Student: The target is a putative NAD(P)H nitroreductase from Actinomycetes.

Target sequence: MDVMTAILTRRSVHTLRAPAPSDAEFTYLLKGAAAAPDHGGLRPWRWIMLRDTALEELGARLAAEADPGSRRRGADTTVPLKAVLVFSPTAEHRVPEWEQLAAASSVAYGLMLLLHARGFGSIWRTGRLCESPGARELLGVGPGERLLGALDIGTPEASVRPARRSRPDVSGRVQRLRPRRAAGAVGAADG

Starting binder: VDSDEIFRVLEEILESNSDPEHFLRFYRFIKDTGDFEELSPEEKARFFAMYAEWLAEQAAAAAAR

In silico complex, binder last:
């Protein structure tokens, strides 16, 4: 699958079944995704694989924290794999934290493309999981680390037939800079 | 390419699945990425031999039922 086709056919897949990639296959794909730009080579991320009873425990902790009558559930525990992304920046480094965050996000997106090209579906979840004290405790999230969410990963249902997405309109998002002469603002208008 | 890693993944696919489609998806992926091309002729032969052996095991299991 070429890169343009992967980008235009990848979808957030909400219904995911077994199989999911094994830990070995996930690691194999992650090694490809880890080639993303990463200033300083810091790899400011780690992945925690949740399956079976670990998923149930995460779900129980999120459910215990939900407000009564909440319209949103906790983590989806029916997926075959939840791969949690932990942002693990190097503190006080010459590479600022926002560049480290960009590196972690780039790895996650690259992995989603590779999972899709391999024949898996995924969806990146960032909701209440990222703010959950129970999830942080279960997952061993340390000081200075953050949950960037999780990928729910599995096999898409065969009845789903996604078309290629239309390419978004990017008009107004690209500007060629046309600087004026430096001898003061011509026309004296500010603004 | 790390061939030991490819063979570990193949082993896990064949051990955990009864549907040949999972092998075919993995094979197509590593062929498209060029990782399969980087295998030696002996490694390519081993790759298909593992699949052929797995198919024979599936057929023998079906016949025993």
């Amino acid at each position: 699958m070429d890169v343009m086709t992967a980008i235009l056919t990848r979808r957030s897949v909400h219904t995911l079944r077994a199989p999911a990639p094994s830990d070995a296959e996930f690691t194999y794909l992650l090694k490809g995704a880890a080639a993303a730009p990463d200033h300083g080579g810091l790899r400011p991320w780690r992945w925690i694989m949740l399956r079976d009873t670990a998923l149930e425990e995460l779900g129980a902790r999120l459910a215990a924290e939900a407000d009564p009558g909440s319209r949103r559930r906790g983590a989806d525990t029916t997926v075959p794999l939840k791969a949690v992304l932990v942002f693990s920046p190097t503190a006080e480094h010459r590479v600022p934290e926002w560049e480290q965050l960009a590196a972690a996000s780039s790895v996650a997106y690259g992995l989603m493309l590779l999972l899709h090209a391999r024949g898996f579906g995924s969806i990146w979840r960032t909701g209440r999981l990222c703010e959950s004290p129970g999830a942080r405790e279960l997952l061993g999230v340390g000081p200075g680390e953050r949950l960037l969410g999780a990928l729910d990963i599995g096999t898409p249902e065969a009845s789903v037939r996604p078309a290629r997405r239309s390419r978004p309109d990017v008009s107004g998002r690209v500007q060629r800079l046309r600087p004026r002469r430096a001898a003061g603002a011509v026309g004296a208008a500010d603004g | 390419v790390d061939s030991d890693e490819i063979f570990r993944v193949l082993e896990e696919i064949l051990e955990s699945n009864s549907d040949p489609e999972h092998f075919l998806r993995f094979y197509r992926f590593i062929k498209d990425t060029g990782d399969f091309e980087e295998l030696s002729p002996e490694e390519k032969a081993r790759f298909f031999a593992m699949y052929a052996e797995w198919l024979a095991e599936q057929a023998a299991a079906a016949a025993a039922r």

Tutor: All structures and binding effects here are computed, not measured.

Student: The first trial makes the binder substitutions E5->V and D35->T. E5, in helix 1, rests against target Y28 and K31 and forms a salt bridge with the latter, while loop residue D35 hydrogen-bonds to Y28. What happens?

Tutor: The pair is predicted to be severely damaging, leaving no reliable binding pose. Valine cannot pair with lysine, and neutral threonine may replace aspartate poorly. Either could be responsible.

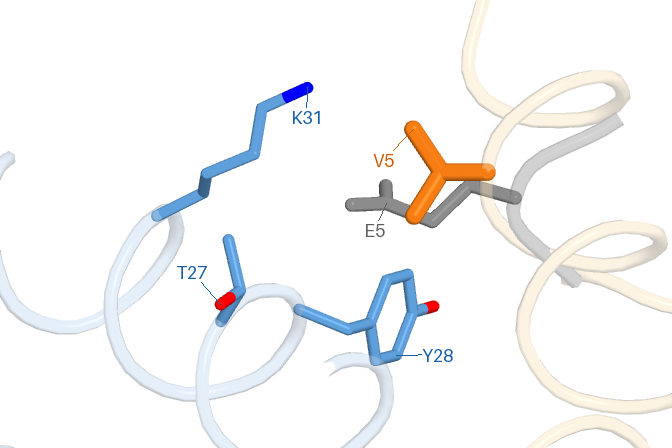
E5->V beside target T27, Y28 and K31, with old side chains gray, new ones orange and target residues blue. These views use one predicted model apiece and draw its polar contacts as dashes; a bond that most other predictions lack is treated as absent in the text.

Student: What about E5->D with F29->L? Binder F29, in helix 2, nestles among target Y28, L29, L114, A117 and R118.

Tutor: A much weaker binder is expected, again without a dependable pose. Both side chains shrink, and leucine may underfill the largely hydrophobic site that held the ring.

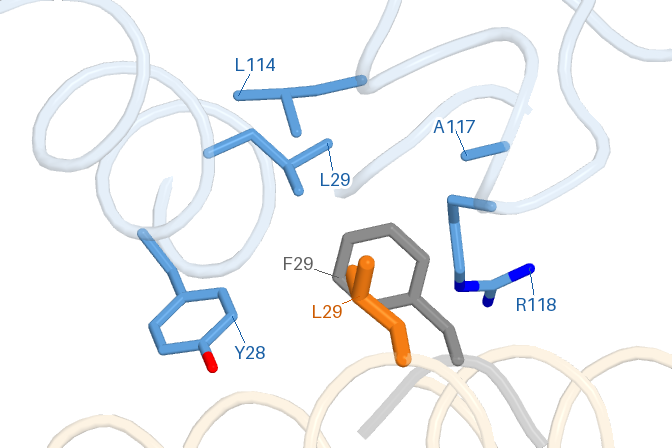
F29->L among target Y28, L29, L114, A117 and R118.

Student: Next come I13->K and F26->Y. I13, in helix 1, grazes target E25 and R118; F26, in helix 2, lies against Y28 and R118.

Tutor: These are predicted to be very damaging, and the binder's placement becomes uncertain. Both add polar groups where hydrophobic side chains sat, which may be costly to bury.

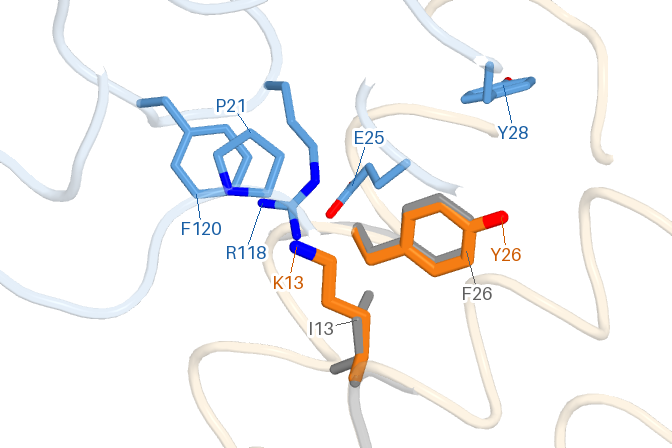
I13->K and F26->Y overlaid on the earlier pose, with target E25, Y28 and R118.

Student: And N17->F with H22->M? Loop residue N17 brushes target P19, and H22, in helix 2, leans on it.

Tutor: The variant is expected to bind far more weakly, with no convincing pose. Hydrophobic groups often suit proline, so the contacts do not explain this.

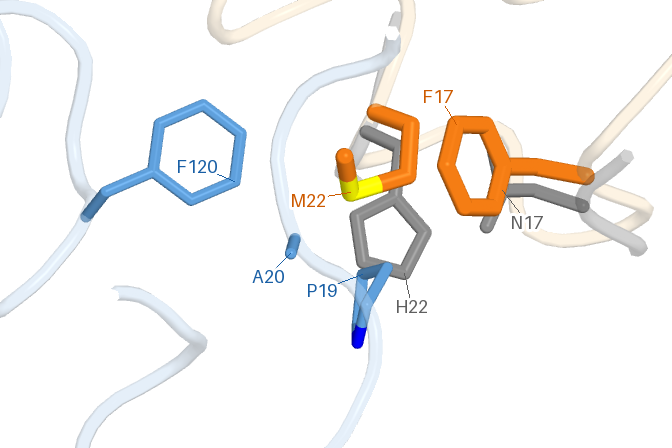
N17->F and H22->M near target P19, A20 and F120.

Student: How do E5->Q and N17->W fare, replacing the salt bridge partner of target K31 and the light touch on P19?

Tutor: They are predicted to be damaging. W17 settles against P19 and Q5 still meets Y28, but it loses K31, which pairs with binder D2 instead. That replacement may not make up for the glutamate.

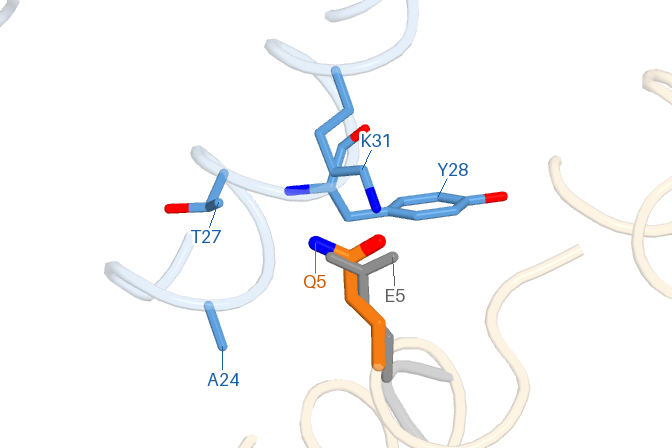
E5->Q beside target A24, T27, Y28 and K31.

Student: Now R25->F joins F26->Y. Binder R25, in helix 2, skims target R118, G119 and T155, while F26 meets Y28 and R118.

Tutor: Severe damage is predicted, and no pose is trustworthy. This trial shares tyrosine with the third, which casts suspicion on it without isolating it.

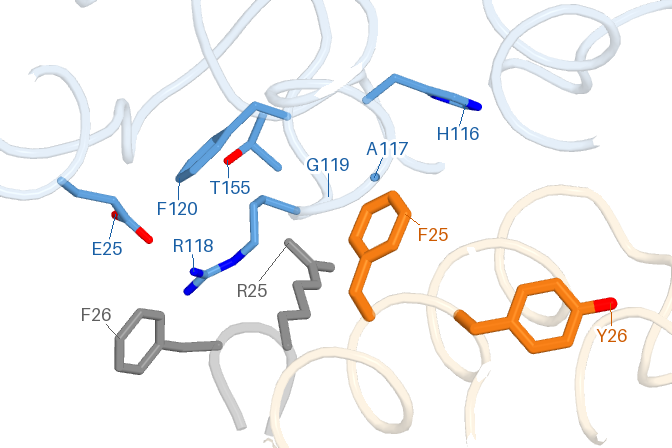
R25->F and F26->Y near target E25, R118, G119 and T155.

Student: What if those same residues change by R25->D and F26->D?

Tutor: Expect a far weaker binder, with no settled pose. Although target R118 is positive, aspartate probably cannot replace the broad surface of the F26 ring.

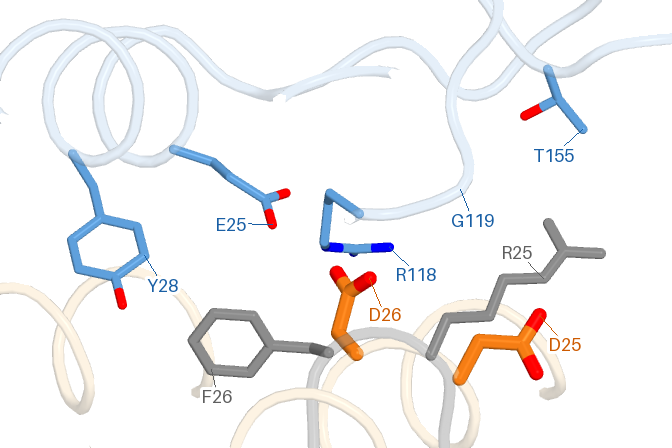
R25->D and F26->D overlaid on the earlier pose, with target E25, Y28, R118, G119 and T155.

Student: The next trial is V9->I with F29->R. V9, in helix 1, sits against target A24 and E25, and F29 fills the site around L114.

Tutor: This is predicted to be highly damaging, and the pose is unresolved. Arginine would put a positive charge among hydrophobic residues and beside R118, though isoleucine might also crowd helix 1.

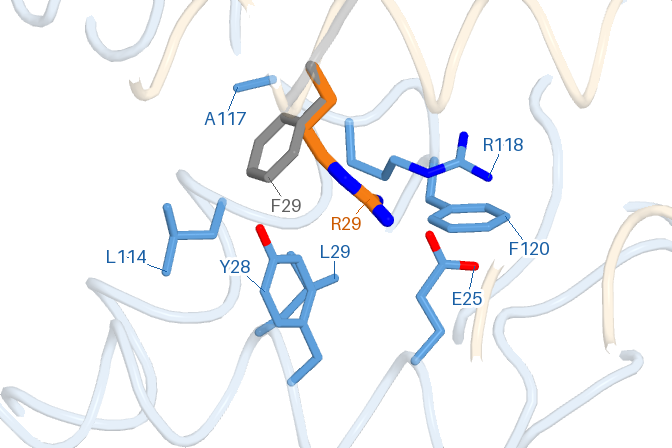
F29->R overlaid on the earlier pose, with target Y28, L29, L114, A117 and R118.

Student: What about E12->D and I30->L? E12, in helix 1, touches and hydrogen-bonds to target S22; I30, in helix 2, contacts Y28.

Tutor: Together they are predicted to be advantageous, and this becomes the baseline. Both keep their partners, so the contacts reveal no cause. Aspartate may hold the hydrogen bond with less flexibility, and leucine generally favors helices more than isoleucine.

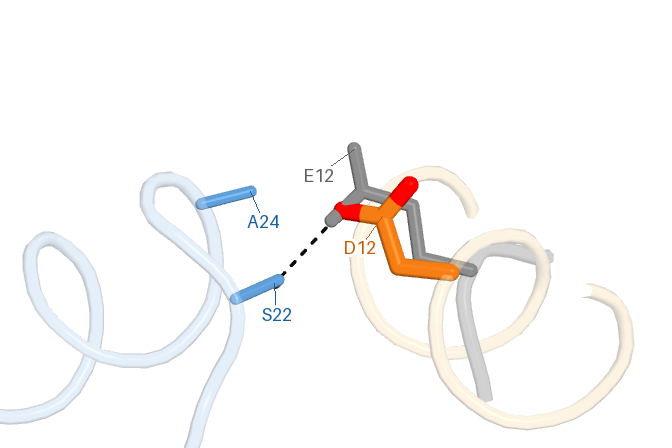
E12->D beside target S22 and A24.

Student: On that baseline, R25 hydrogen-bonds to the backbone of target G119, and E5 still meets Y28 and K31. How do E5->D and R25->Y compare?

Tutor: A weaker binder is expected. Y25 lies against R118 and G119 and hydrogen-bonds to R161, and binder F26 picks up Y28. D5 keeps the salt bridge but no longer packs against Y28 or K31, so length may matter there as well as charge.

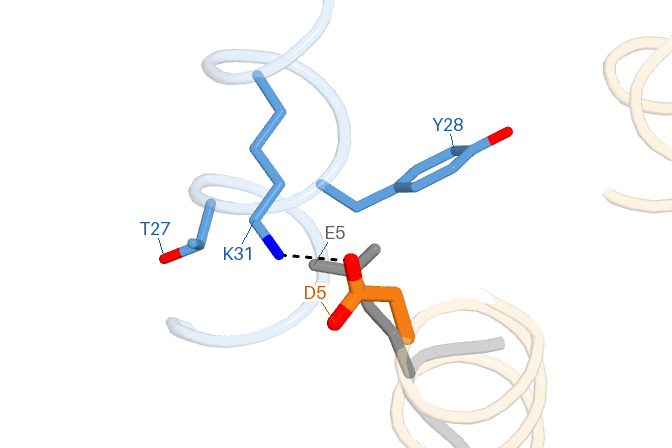
E5->D beside target T27, Y28 and K31.

Student: Next are H22->G and R25->K, where the old residues meet target P19 and the G119 backbone, respectively.

Tutor: They are predicted to be tolerated, and the baseline stays. G22 only grazes R118, and K25 grazes R118 and G119. Apparently neither old contact is essential.

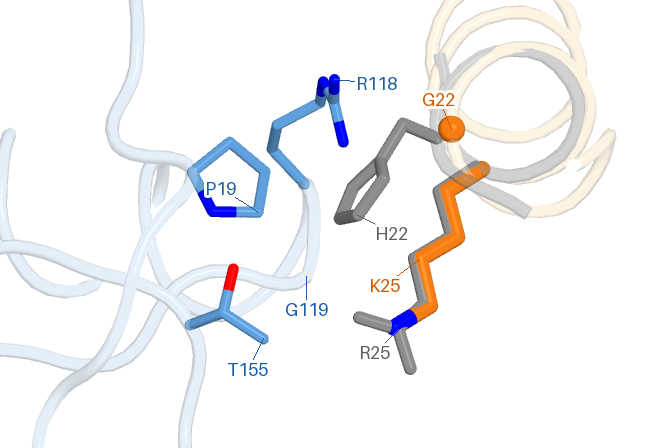
H22->G and R25->K near target P19, R118, G119 and T155.

Student: And R25->N with A52->E? R25 bonds to target G119, while A52, in helix 3, has no lasting target contact.

Tutor: Little change is predicted, so neither is kept. N25 lightly touches R118 and G119, E52 stays clear, and binder H22 gains T155. The G119 hydrogen bond again looks dispensable.

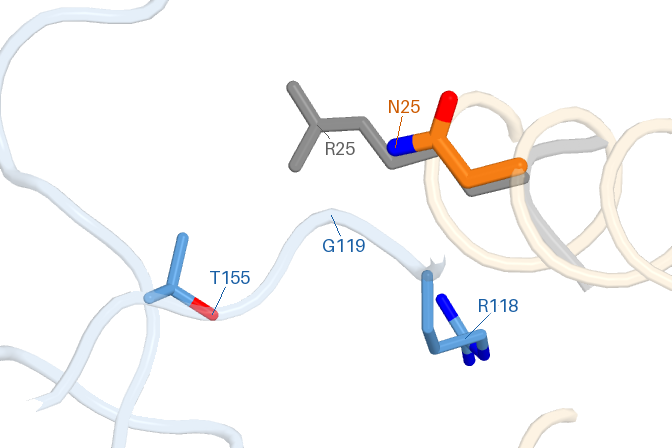
R25->N near target R118, G119 and T155.

Student: What of I6->M and F26->L? In the baseline, I6 in helix 1 just reaches target Y28, and F26 rests on R118.

Tutor: The result is expected to be a much weaker binder. M6 loses steady contact, while L26 still meets R118. A flat ring may suit arginine better than leucine does, but the substitution at position 6 could also contribute.

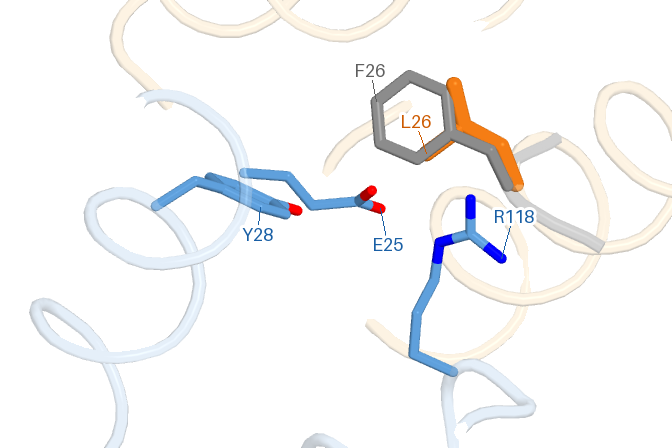
F26->L near target E25, Y28 and R118.

Student: Now S16->Q with R25->K. S16, in helix 1, makes no persistent target contact, and R25 has its bond to G119.

Tutor: A stronger binder is expected, and both enter the baseline. Q16 brushes A20 and S22, K25 brushes R118 and G119, and binder R8 loses its contact with target A24. Glutamine's longer reach may help, though it is not tested alone.

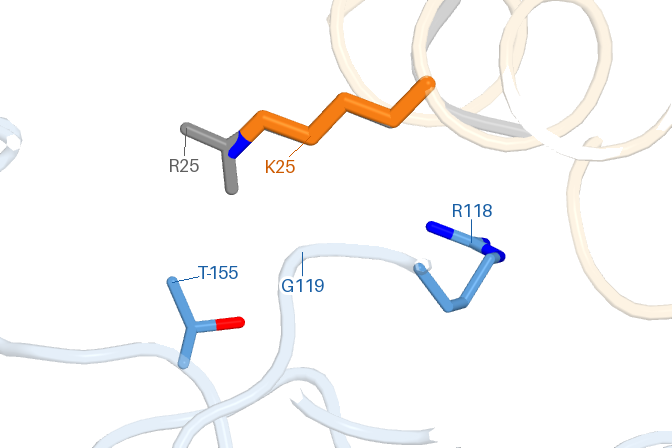
R25->K near target R118, G119 and T155.

Student: How about D32->N and L55->K? D32, in helix 2, hydrogen-bonds to the backbone of target M1; L55, in helix 3, is off the interface.

Tutor: Both together are predicted to be tolerated, leaving the baseline as it is. N32 only skims M1, and K55 stays away. Binder R8 regains A24 while N17 loses P19. The M1 bond seems to contribute little.

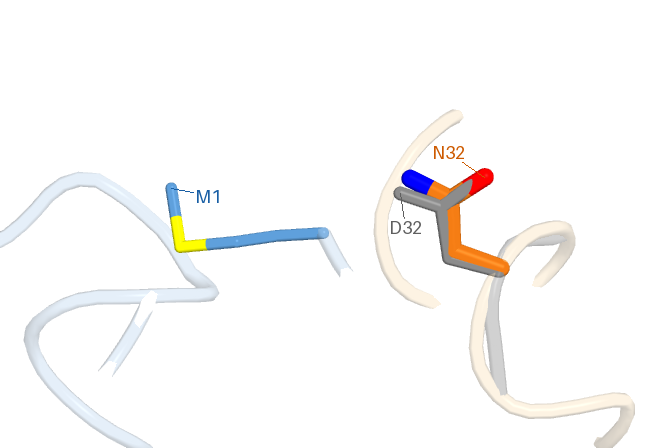
D32->N beside target M1.

Student: Next, V9->A and Q16->L. V9 covers target A24 and E25, and Q16 lightly touches A20 and S22.

Tutor: The prediction is that they are strongly damaging. A9 keeps only E25, and L16 makes no steady contact. Binder D2, I6 and F26 gain contacts, but E5 slips off Y28 and N17 off P19. Helix 1 may be shifting as valine's bulk and glutamine's polar tip disappear.

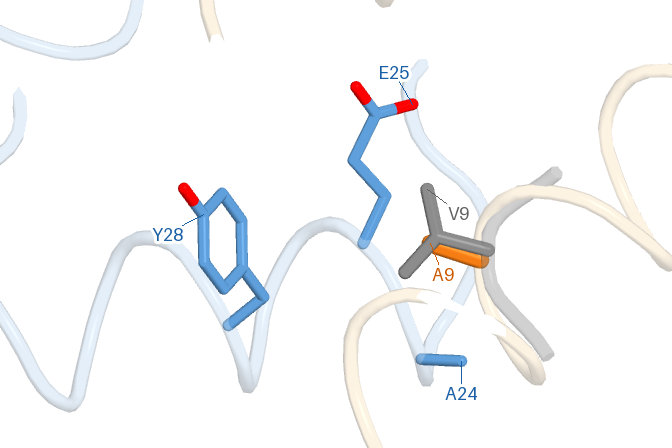
V9->A near target A24, E25 and Y28.

Student: What about I13->V and N17->S? I13 grazes target E25 and R118, and N17 now rests against P19.

Tutor: The pair is predicted to be advantageous and becomes the baseline. V13 keeps the same light contacts, and S17 lets go of the target. Binder Q16 now lies against P19 and hydrogen-bonds to the A20 backbone, while H22 gains F120. Smaller side chains may let their neighbors settle closer.

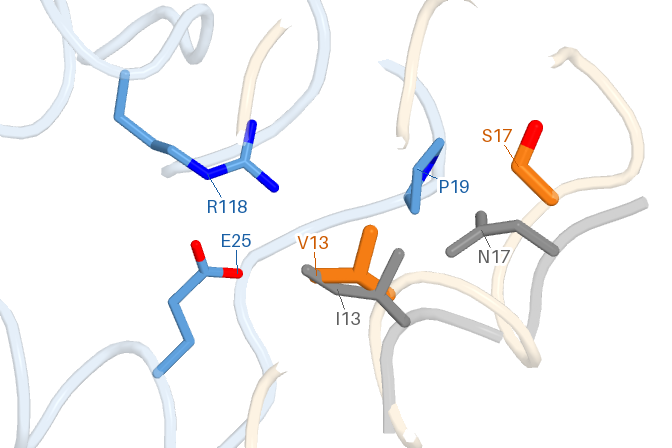
I13->V and N17->S near target P19, E25 and R118.

Student: And H22->E with F26->Y? H22 contacts target P19 and F120, and F26 contacts R118.

Tutor: This is expected to be a weaker binder. Y26 still meets R118 and E22 keeps P19, but F120 is lost, and Q16 comes off P19. Glutamate may suit this nonpolar patch poorly, and tyrosine again appears in a setback.

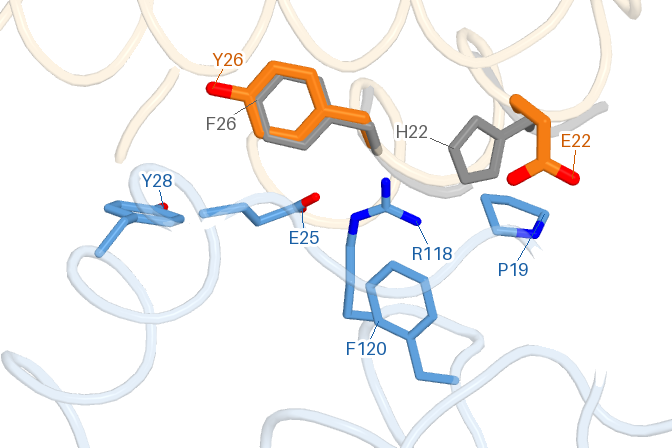
H22->E and F26->Y near target P19, E25, Y28, R118 and F120.

Student: Which design is best overall?

Tutor: The one carrying E12->D, I13->V, S16->Q, N17->S, R25->K and I30->L. It is expected to be a far stronger binder than the start, with a confidently modelled interface.

Final binder: VDSDEIFRVLEDVLEQSSDPEHFLKFYRFLKDTGDFEELSPEEKARFFAMYAEWLAEQAAAAAAR

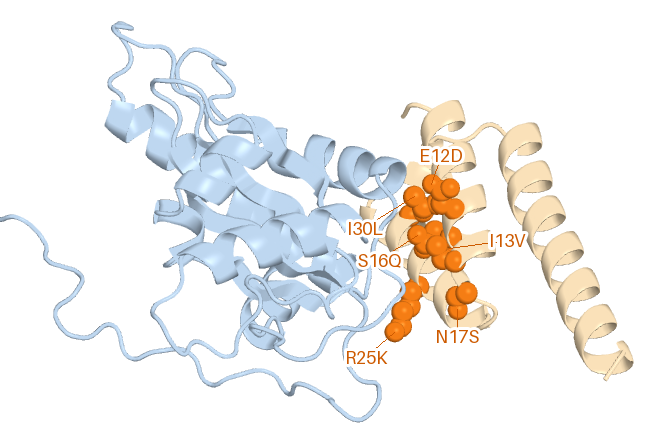
The final complex, with the target pale blue, the binder pale orange and side chains differing from the start as orange spheres.

Student: So what does this target want from a binder?

Tutor: The predictions favor a hydrophobic center on helix 2: F29 among target Y28, L29, A117 and R118, F26 against R118, and L30 against Y28. On helix 1, they favor a long acid at position 5 for K31 and Y28, and valine at 9 for A24 and E25.

Around that center, they favor binder D12 and D35 hydrogen-bonding to target S22 and Y28, Q16 reaching the A20 backbone, H22 against P19 and F120, and small residues at 13 and 17. Positions 22, 25 and 32 tolerate some change, as do the two tested in helix 3.

The predictions argue against replacing either phenylalanine, shortening or neutralizing E5, resizing V9, or putting bulky rings at 17 or 25. Since every trial pairs two substitutions, these individual preferences remain inferences.